Editing an antibody Fv against a sawfly ejaculatory bulb-specific protein 3-like

The starting design is a pair of heavy and light variable domains set against a largely helical face of ejaculatory bulb-specific protein 3-like, from the Tenthredinoidea. All structures and binding outcomes here come from computation, and none has been measured.

Target: MKWYSASILIALIAAVVADQKTYTDKWDNLDVTPIFRNSRLFLNYKECILGKRVTGCPQEAVELKRVIPEALSTRCAKCSDKQKDKMKDILEKICAEQPESFKEFLDRFDPTGEHRVAYEDKFGKLKGNC

Starting design: VH: QVQLLESGAELARPGASVKLSCKASGYSFRSYFMQWVRQRPGQGLEWIGAIVLLRGTKRYSQKFKGKATLTADTSSSTASMQLSSLASEDSAVYYCARGLGHLDYWGQGTSVTVSS VL: DIQMTQSPSSLSASLGGKVTITCKANQDINEYVAWYQHKPGKGPRLLIYYSYLLQSGISSRFSGSGSGRDYSFSISNLEPEDAATYYCLQYYSKHSTFGGGTKLEIK

Modelled complex:
């Protein structure tokens, strides 16, 4: 009942305000803990997101890779509040547990460092060894 | 709603200096880079440099090191570029543009004419 | 510095047609290419960023593609207002570089 009502309301709002659409919520409740606990699984996700692997990629990794450049360039304008919180939590976890991989992600998606500055101004400094 | 309003046209003699300004509105000024681009008559666009407003870091094209000096005042949301030791080759339209990697919003341009 | 070779330098096309402009970098730039429209008396306008992403408020008649060193920009269903000079920009390095520009005339 709740999900159907929210979906109908979102569709009606979009018809009135065409630029209020957010990214898919399909993976908003994905538990990323198993990915971080399994080094082979983490490596597969990392290589898929970085574009070093294009086969055998989980759909959420393919979707994340597609979305990251737009989200960074727009300061997450199409992100829901839940997605912003999840992004921060994931970034802090990578920074704390996988600092070398955090640098690889920055080199790929923020080569000039401009997006990190904009992110930290809006959301605060990332906690961890980055 | 993002607006970049540049200062007015400048006339200068060779050897002089001018200071161009760019006032920003409609966004969090300190969160973005301010970048500067010029176009000489009949020529293409040339990237001059950028200032990282939150950190104060400055980047210059090699061609413009010693020519351009970038500053910003976050309290007035104003970025400035000083051009020194002007020569006829510096006659151009100068643009400020907001950056977050790429240049997404631009000012209207400021004409600088250096007459010998 | 990264060099961007843009071609052609000028081009003429008919209303309703399609044109394609290319930029080639002298190294891989990982899709960090933007495309701008510039008309006399106005500031440049961002059309495409990150090789293929359409800027908000820009017509879907504009498109971009490419990877590595080779990038393309296209305008479909040409309108009279498309007459302008178009520039690519690499923003992969901390020192951005424009291509030489392409002047488009509509006939």
């Amino acid at each position: 009942m709740k999900w159907y009502s929210a979906s109908i309301l979102i569709a009606l709002i979009a018809a009135v305000v065409a630029d209020q659409k957010t990214y898919t919520d399909k993976w908003d409740n994905l538990d990323v803990t198993p990915i971080f606990r399994n080094s082979r699984l983490f490596l597969n996700y990392k290589e898929c997101i970085l574009g070093k692997r294009v086969t055998g990629c989980p759909q959420e990794a393919v979707e994340l890779k597609r979305v990251i450049p737009e989200a960074l360039s727009t300061r997450c304008a199409k992100c829901s509040d839940k997605q912003k919180d999840k992004m921060k939590d994931i970034l802090e976890k990578i920074c704390a547990e996988q600092p070398e991989s955090f640098k690889e992600f920055l080199d790929r998606f923020d080569p000039t460092g401009e997006h990190r500055v904009a992110y930290e101004d809006k959301f605060g400094k990332l906690k961890g060894n980055c | 709603q993002v607006q970049l309003l540049e200062s007015g046209a400048e006339l200068a003699r060779p050897g002089a200096s001018v200071k161009l300004s760019c006032k920003a509105s409609g966004y969090s000024f300190r969160s973005y880079f301010m970048q500067w681009v010029r176009q000489r008559p009949g020529q293409g666009l040339e990237w001059i440099g950028a200032i990282v407003l939150l950190r104060g870091t400055k980047r210059y094209s090699q061609k413009f090191k010693g020519k351009a000096t970038l500053t910003a005042d976050t309290s007035s949301s104003t970025a400035s570029m000083q051009l020194s030791s002007l020569a006829s080759e510096d006659s151009a339209v100068y643009y400020c543009a907001r950056g977050l990697g790429h240049l997404d919003y631009w000012g209207q341009g400021t004409s600088v004419t250096v007459s010998s | 510095d990264i060099q961007m070779t843009q071609s052609p330098s000028s081009l003429s096309a008919s209303l309703g047609g399609k044109v394609t402009i290319t930029c080639k970098a002298n190294q891989d730039i990982n899709e960090y290419v933007a495309w701008y429209q510039h008309k006399p008396g106005k500031g440049p306008r961002l059309l495409i960023y990150y090789s293929y992403l359409l800027q908000s408020g820009i017509s879907s008649r504009f498109s971009g593609s490419g990877s590595g060193r080779d990038y393309s920009f296209s305008i479909s269903n040409l309108e009279p207002e498309d007459a302008a000079t178009y520039y690519c920009l690499q923003y992969y390095s901390k020192h951005s570089t424009f291509g030489g520009g392409t002047k488009l005339e509509i006939k």

Numbering is sequential along each chain, and the antibody's residues are marked heavy or light. The heavy chain covers target Arg75 and the helix that carries Glu114, His115, Val117 and Asp121, with salt bridges along the way. The light chain lies over target Pro69, Glu70 and Ser73 and the stretch from Arg108 to Thr112, largely through tyrosines. Each variant is made from, and compared with, the best design so far, which we call the parent sequence.

We begin with heavy Arg59→Ser/light Tyr50→Phe. The arginine forms a salt bridge with target Glu114 and a hydrogen bond to the Thr112 backbone, while the tyrosine rests on target Pro69 and hydrogen-bonds to Arg108. The variant is predicted to bind worse. Serine makes no lasting contact, and phenylalanine keeps only the proline packing. Both edits remove polar links, so either could be responsible.

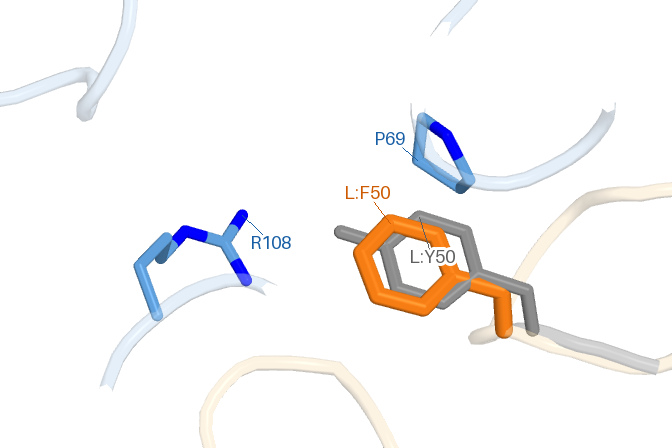
Light Tyr50→Phe beside target Pro69 and Arg108, with the old side chain gray, the new one orange and the target's residues blue. The close-ups each come from a single predicted structure, whose polar contacts are dashed; the text follows the consensus of the predictions, so the two can differ.

Heavy Arg59→Asn/light Tyr91→His replaces the same arginine, along with a tyrosine that only grazes target Thr112. The predicted effect is negative. Histidine is just as peripheral as the tyrosine, and asparagine finds no steady partner. The likely cost is the arginine's charge and reach toward target Glu114.

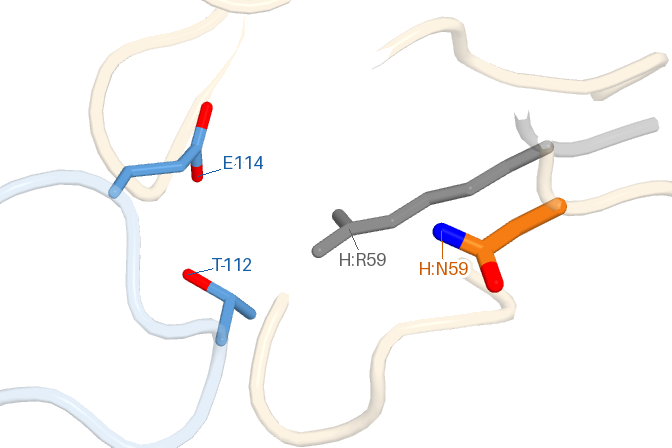
Heavy Arg59→Asn with target Thr112 and Glu114.

In light Tyr32→Trp/Leu53→Lys/Ser93→Thr, three sites change at once. Light Tyr32 lies against target Phe109 and Pro111 and hydrogen-bonds to the backbone of Arg108 and Phe109. Light Leu53 covers target Pro69 and Glu70, and light Ser93 just brushes target Thr112. The modelled interaction gets far weaker. The complex has no reliable placement, so there are no new contacts to read. A bulkier ring or a new charge on a packing surface might be at fault, but we cannot separate them.

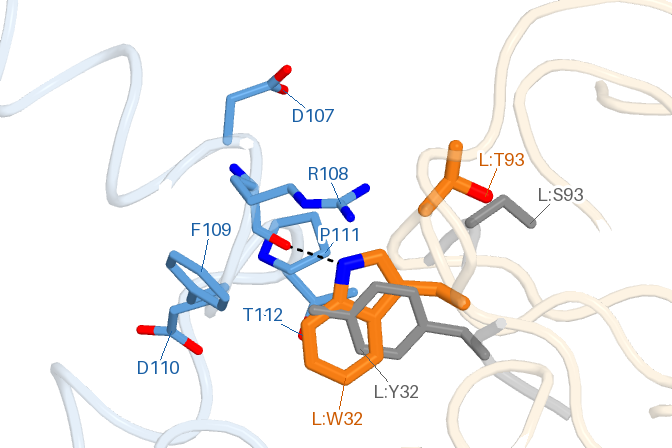
Light Tyr32→Trp/Ser93→Thr by the target stretch from Asp107 to Thr112.

Light Tyr32→His puts a smaller ring in place of the tyrosine that packs and hydrogen-bonds around target Phe109. This variant is predicted to bind better and becomes the parent sequence. Histidine gives up the backbone hydrogen bonds but stays against target Phe109 and Pro111. Light Asn30 now packs and hydrogen-bonds with target Arg108, and the heavy Leu100 backbone bonds to target His115. The compact ring may let the surrounding loops settle more favorably.

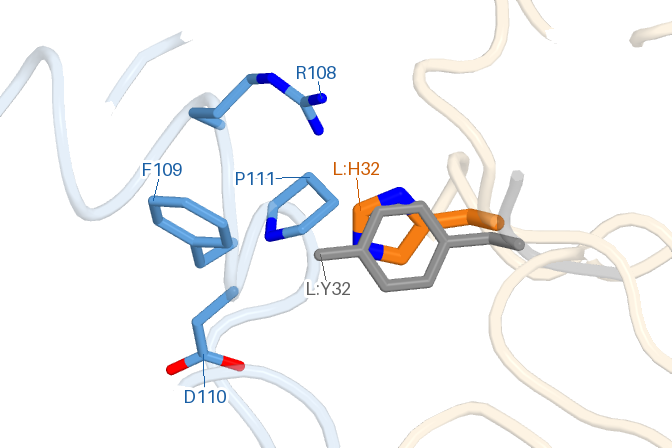
Light Tyr32→His with target Arg108, Phe109, Asp110 and Pro111.

Heavy Ser31→Thr adds a methyl group to a residue that hydrogen-bonds to both target Arg75 and Asp121 and also packs on the aspartate. The modelled interaction gets weaker. Threonine bonds to and leans on target Arg75 but leaves Asp121, and heavy Arg30 loses its packing there too. In this setting the branched side chain seems to loosen the hold on the aspartate, with nothing to make up for it.

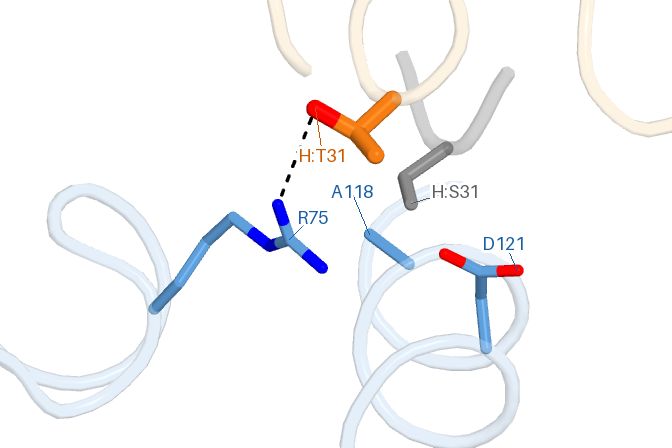
Heavy Ser31→Thr among target Arg75, Ala118 and Asp121.

The same edit appears in heavy Ser31→Thr/heavy Gly101→Arg/light Leu53→Ile. Besides the serine spanning target Arg75 and Asp121, this changes a glycine whose backbone bonds to target Glu114 and the leucine over target Pro69 and Glu70. The combination is predicted to be damaging. Threonine again leaves the aspartate, while isoleucine packs as leucine did. Arginine reaches target Thr112, Glu114 and His115 but loses the backbone bond. Since the threonine alone is already unfavorable, we learn little about the other two edits.

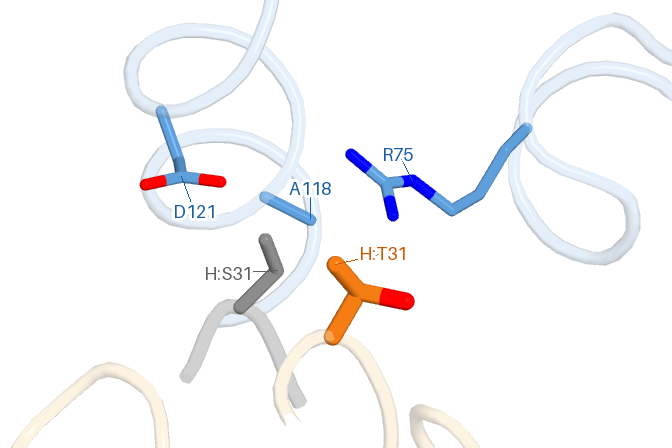
Heavy Ser31→Thr with target Arg75, Ala118 and Asp121.

Heavy Arg55→Lys keeps the charge of a residue that lies along target Val117 and pairs with Glu120. The edit is predicted to be tolerated, with essentially no change, and the parent sequence stays. Lysine still packs on the valine, though it drops the salt bridge and comes close to the similarly charged target Lys125. That particular bridge apparently contributes little.

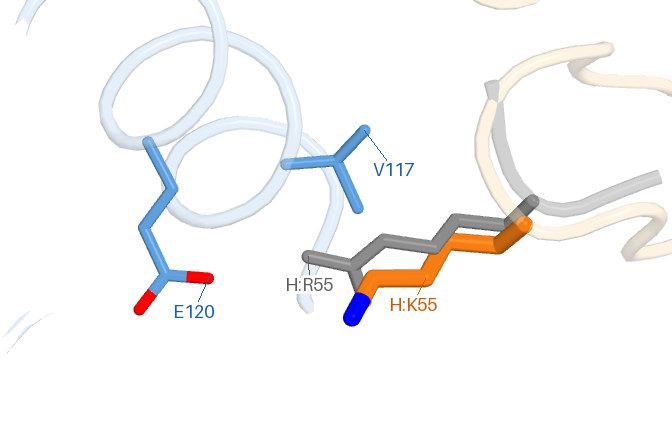
Heavy Arg55→Lys near target Val117 and Glu120.

Heavy Gln35→Tyr/heavy His102→Arg/light Tyr50→Asp alters two residues that scarcely reach target Glu114 and Ser73, respectively, and the tyrosine that meets target Pro69 and Arg108. The variant is predicted to bind far worse, and no dependable pose emerges. Crowding by the larger heavy side chains and loss of the ring over the proline are both plausible, but there are no contacts to decide between them.

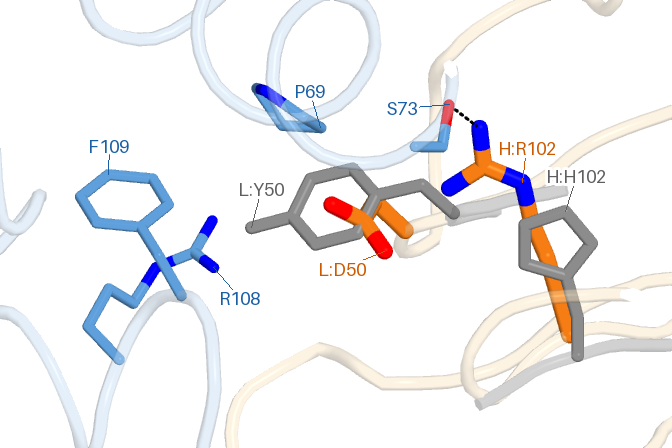
Light Tyr50→Asp/heavy His102→Arg with target Pro69, Ser73, Arg108 and Phe109.

With heavy Arg59→Ile/light Tyr50→Trp we return to the arginine on target Glu114 and Thr112 and the tyrosine on target Pro69 and Arg108. The predicted effect is strongly negative. Isoleucine holds nothing consistently. Tryptophan spreads over target Pro69, Arg108 and Phe109 but lacks the hydrogen bond. The broader packing does not rescue the variant, and the missing salt bridge is again a suspect, although the indole may carry its own cost.

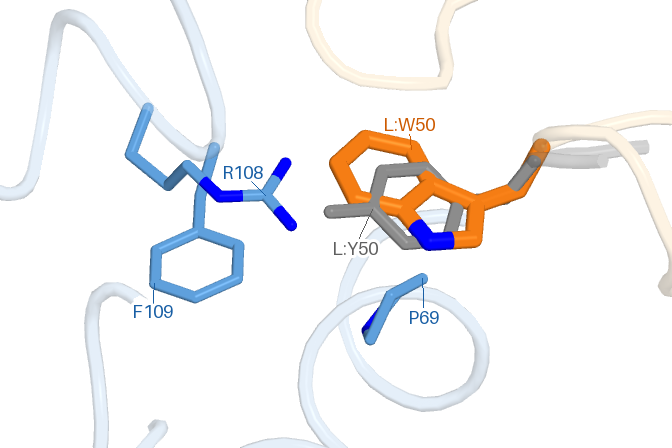
Light Tyr50→Trp with target Pro69, Arg108 and Phe109.

Light Leu53→Arg brings a charge to the position that packs on target Pro69 and Glu70. The modelled interaction becomes much weaker. Arginine does form a salt bridge with target Glu70 and a hydrogen bond to the Arg66 backbone, but it abandons the packing and sits near the positive charge of Arg66. Repulsion and an uncovered proline probably outweigh the new bonds, which would also fit the earlier variant with lysine here.

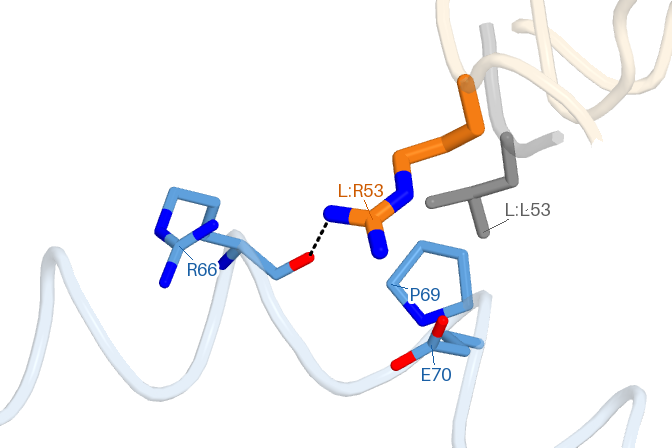
Light Leu53→Arg with target Arg66, Pro69 and Glu70.

Heavy Gly101→Pro stiffens the third heavy loop where its backbone hydrogen-bonds to target Glu114. This is predicted to bind worse. Proline packs against the glutamate but has no amide hydrogen to donate, and the bond disappears. Heavy Ser31 also loses its side-chain bonds to target Arg75 and Asp121. The glycine seems to be useful for how it presents the backbone, a contact that arginine here also loses.

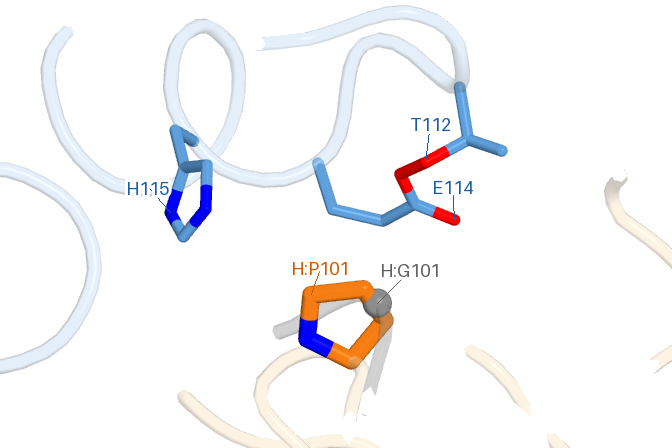
Heavy Gly101→Pro with target Thr112, Glu114 and His115.

Next comes heavy Ser31→Thr/heavy Val52→Tyr/light Asn30→Leu. The serine links target Arg75 and Asp121, the valine hardly reaches target Val117, and the asparagine packs on target Arg108 and bonds to it through the backbone. The set is predicted to be advantageous, and all three edits enter the parent sequence. Heavy Tyr52 extends over target Val117, Ala118 and Asp121 and hydrogen-bonds to the aspartate, which heavy Arg55 now pairs with in place of heavy Arg30. Threonine bonds to target Arg75 through both side chain and backbone and packs on Asp121, while leucine preserves the asparagine's contacts. The tyrosine may supply the hold on the aspartate that threonine alone gives up, but its share of the gain is not isolated.

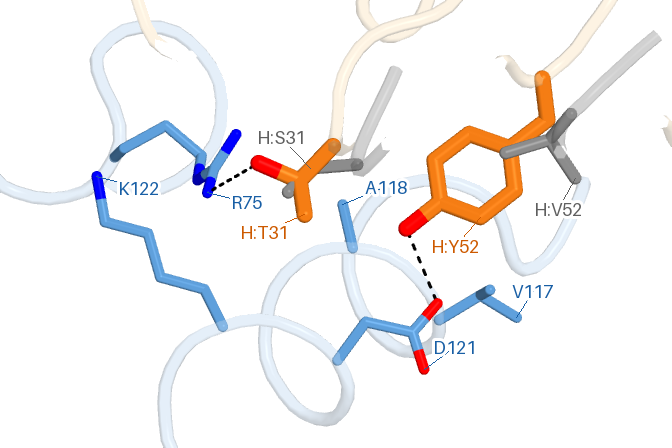
Heavy Ser31→Thr/Val52→Tyr with target Arg75, Val117, Ala118, Asp121 and Lys122.

Heavy Arg55→Thr shortens and neutralizes the residue now paired with target Asp121. The predicted effect is negative. Threonine only packs on target Val117, and heavy Tyr52 and Thr31 lose their hydrogen bond and packing, respectively, with the aspartate. Since lysine is tolerated in the earlier parent sequence, a long, basic side chain is probably what suits this acidic patch.

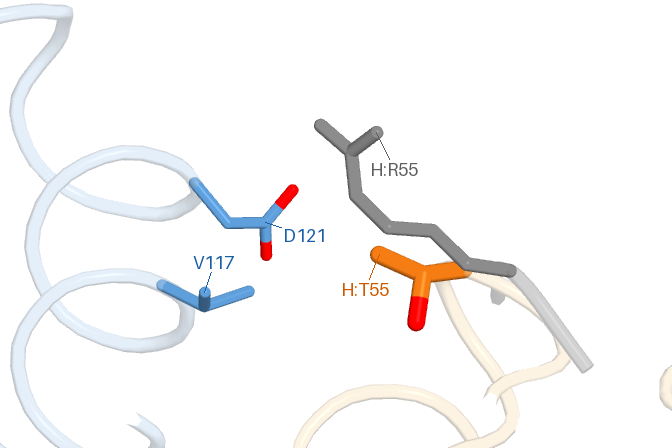
Heavy Arg55→Thr with target Val117 and Asp121.

Heavy Leu100→Met changes a central residue that packs on target Arg75, His115 and Ala118 and makes a backbone bond to the histidine. Predicted binding is about the same, so leucine stays. Methionine settles on target Glu114 and His115 without that bond. The site appears to accept either of these similarly sized hydrophobic side chains.

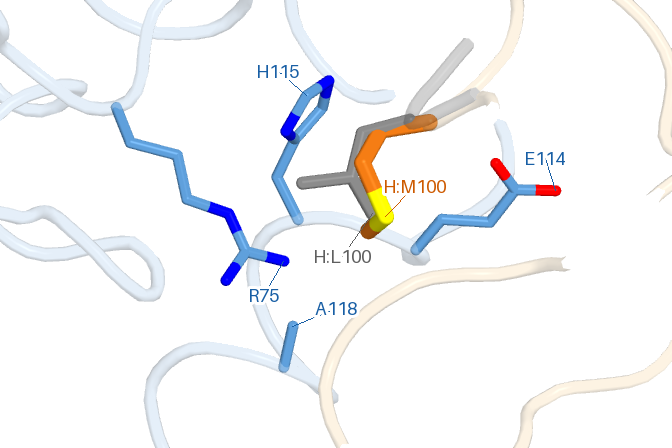
Heavy Leu100→Met with target Arg75, Glu114, His115 and Ala118.

Heavy Lys58→Thr/light Leu53→Tyr couples a lysine that has no regular target contact with the leucine on target Pro69 and Glu70. The modelled interaction gets stronger, and both edits are carried forward. Tyrosine retains the packing and adds a hydrogen bond to the target Arg66 backbone, without the charge that arginine brings. Heavy Leu100 also gains contact with target Glu114. Heavy Thr58 stays clear of the target, so the tyrosine is the likelier contributor, though an indirect effect of removing the lysine remains possible.

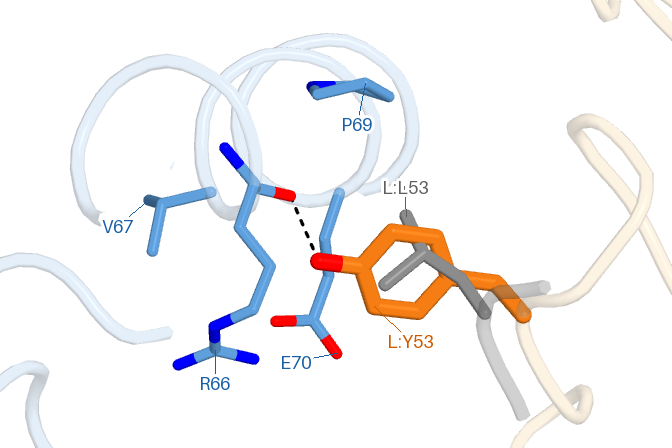
Light Leu53→Tyr with target Arg66, Val67, Pro69 and Glu70.

Light Tyr50→Glu/Tyr53→His replaces two rings that share target Pro69, the second also touching Glu70 and bonding to the Arg66 backbone. This variant is predicted to bind worse. Glutamate gains a salt bridge to target Arg108 and histidine keeps the backbone bond, and both still touch the proline. However, the packing on target Glu70 goes, as does that of light His32 on target Phe109. The two tyrosines probably cover this surface better than the smaller, more polar pair.

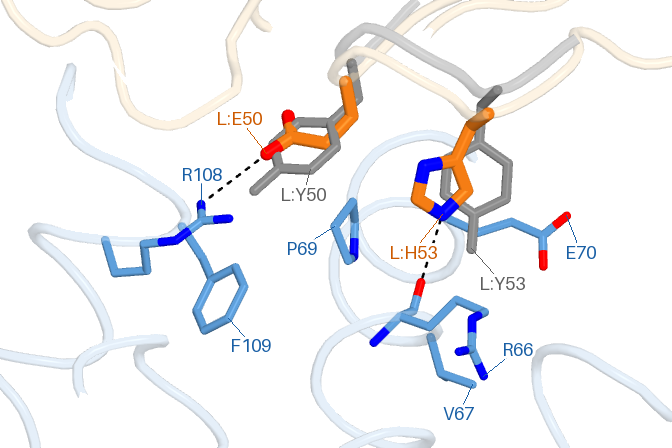
Light Tyr53→His/Tyr50→Glu with target Arg66, Val67, Pro69, Glu70, Arg108 and Phe109.

Light Leu30→Gly/Lys94→Phe edits the leucine that packs and backbone-bonds with target Arg108 and the lysine lying against target Thr112. The pair is predicted to be severely damaging. Glycine keeps the bond but loses the packing, and phenylalanine still touches the threonine. A more flexible loop or the lost charge could matter, but the contacts alone do not explain so large a drop.

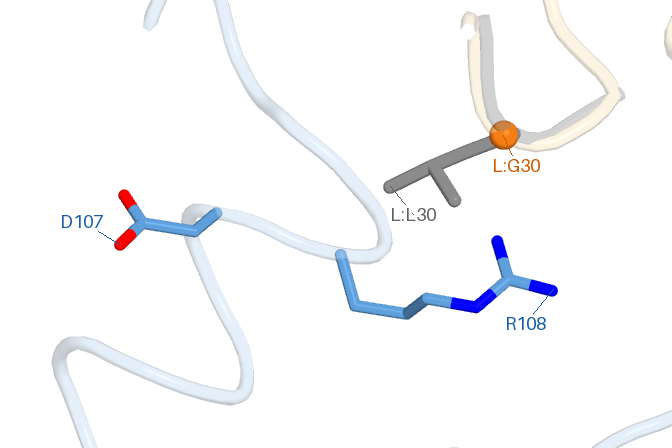
Light Leu30→Gly with target Asp107 and Arg108.

The best design overall carries heavy Ser31→Thr/Val52→Tyr/Lys58→Thr and light Asn30→Leu/Tyr32→His/Leu53→Tyr. It is predicted to bind far better than the start, with a confidently modelled interface.

Final design: VH: QVQLLESGAELARPGASVKLSCKASGYSFRTYFMQWVRQRPGQGLEWIGAIYLLRGTTRYSQKFKGKATLTADTSSSTASMQLSSLASEDSAVYYCARGLGHLDYWGQGTSVTVSS VL: DIQMTQSPSSLSASLGGKVTITCKANQDILEHVAWYQHKPGKGPRLLIYYSYYLQSGISSRFSGSGSGRDYSFSISNLEPEDAATYYCLQYYSKHSTFGGGTKLEIK

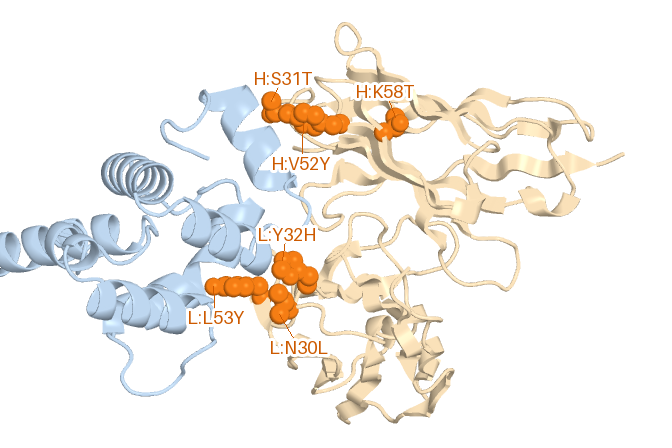
The whole final complex, with the target pale blue, the antibody pale orange and the side chains that differ from the start as orange spheres.

On the heavy side, the predictions favor basic and hydrogen-bonding partners for the target's acidic helix. Target Asp121 is held by heavy Tyr52 and a long, basic residue at heavy 55, while heavy Thr31 bonds to target Arg75 and is favored only alongside its companion edits. Target Glu114 takes the backbone of heavy Gly101 and a salt bridge from heavy Arg59. Every variant lacking that arginine is predicted to be worse, though each has another edit too. Leucine or methionine suits heavy 100, against target His115.

On the light side, the predictions favor neutral packing: tyrosines at light 50 and 53 over target Pro69, a compact histidine at light 32 against target Phe109 and Pro111, and a side chain such as leucine at light 30 along target Arg108. They argue against positive charge at light 53 near target Arg66, proline at heavy 101, a short neutral residue at heavy 55, and giving up good packing for the sake of a new salt bridge.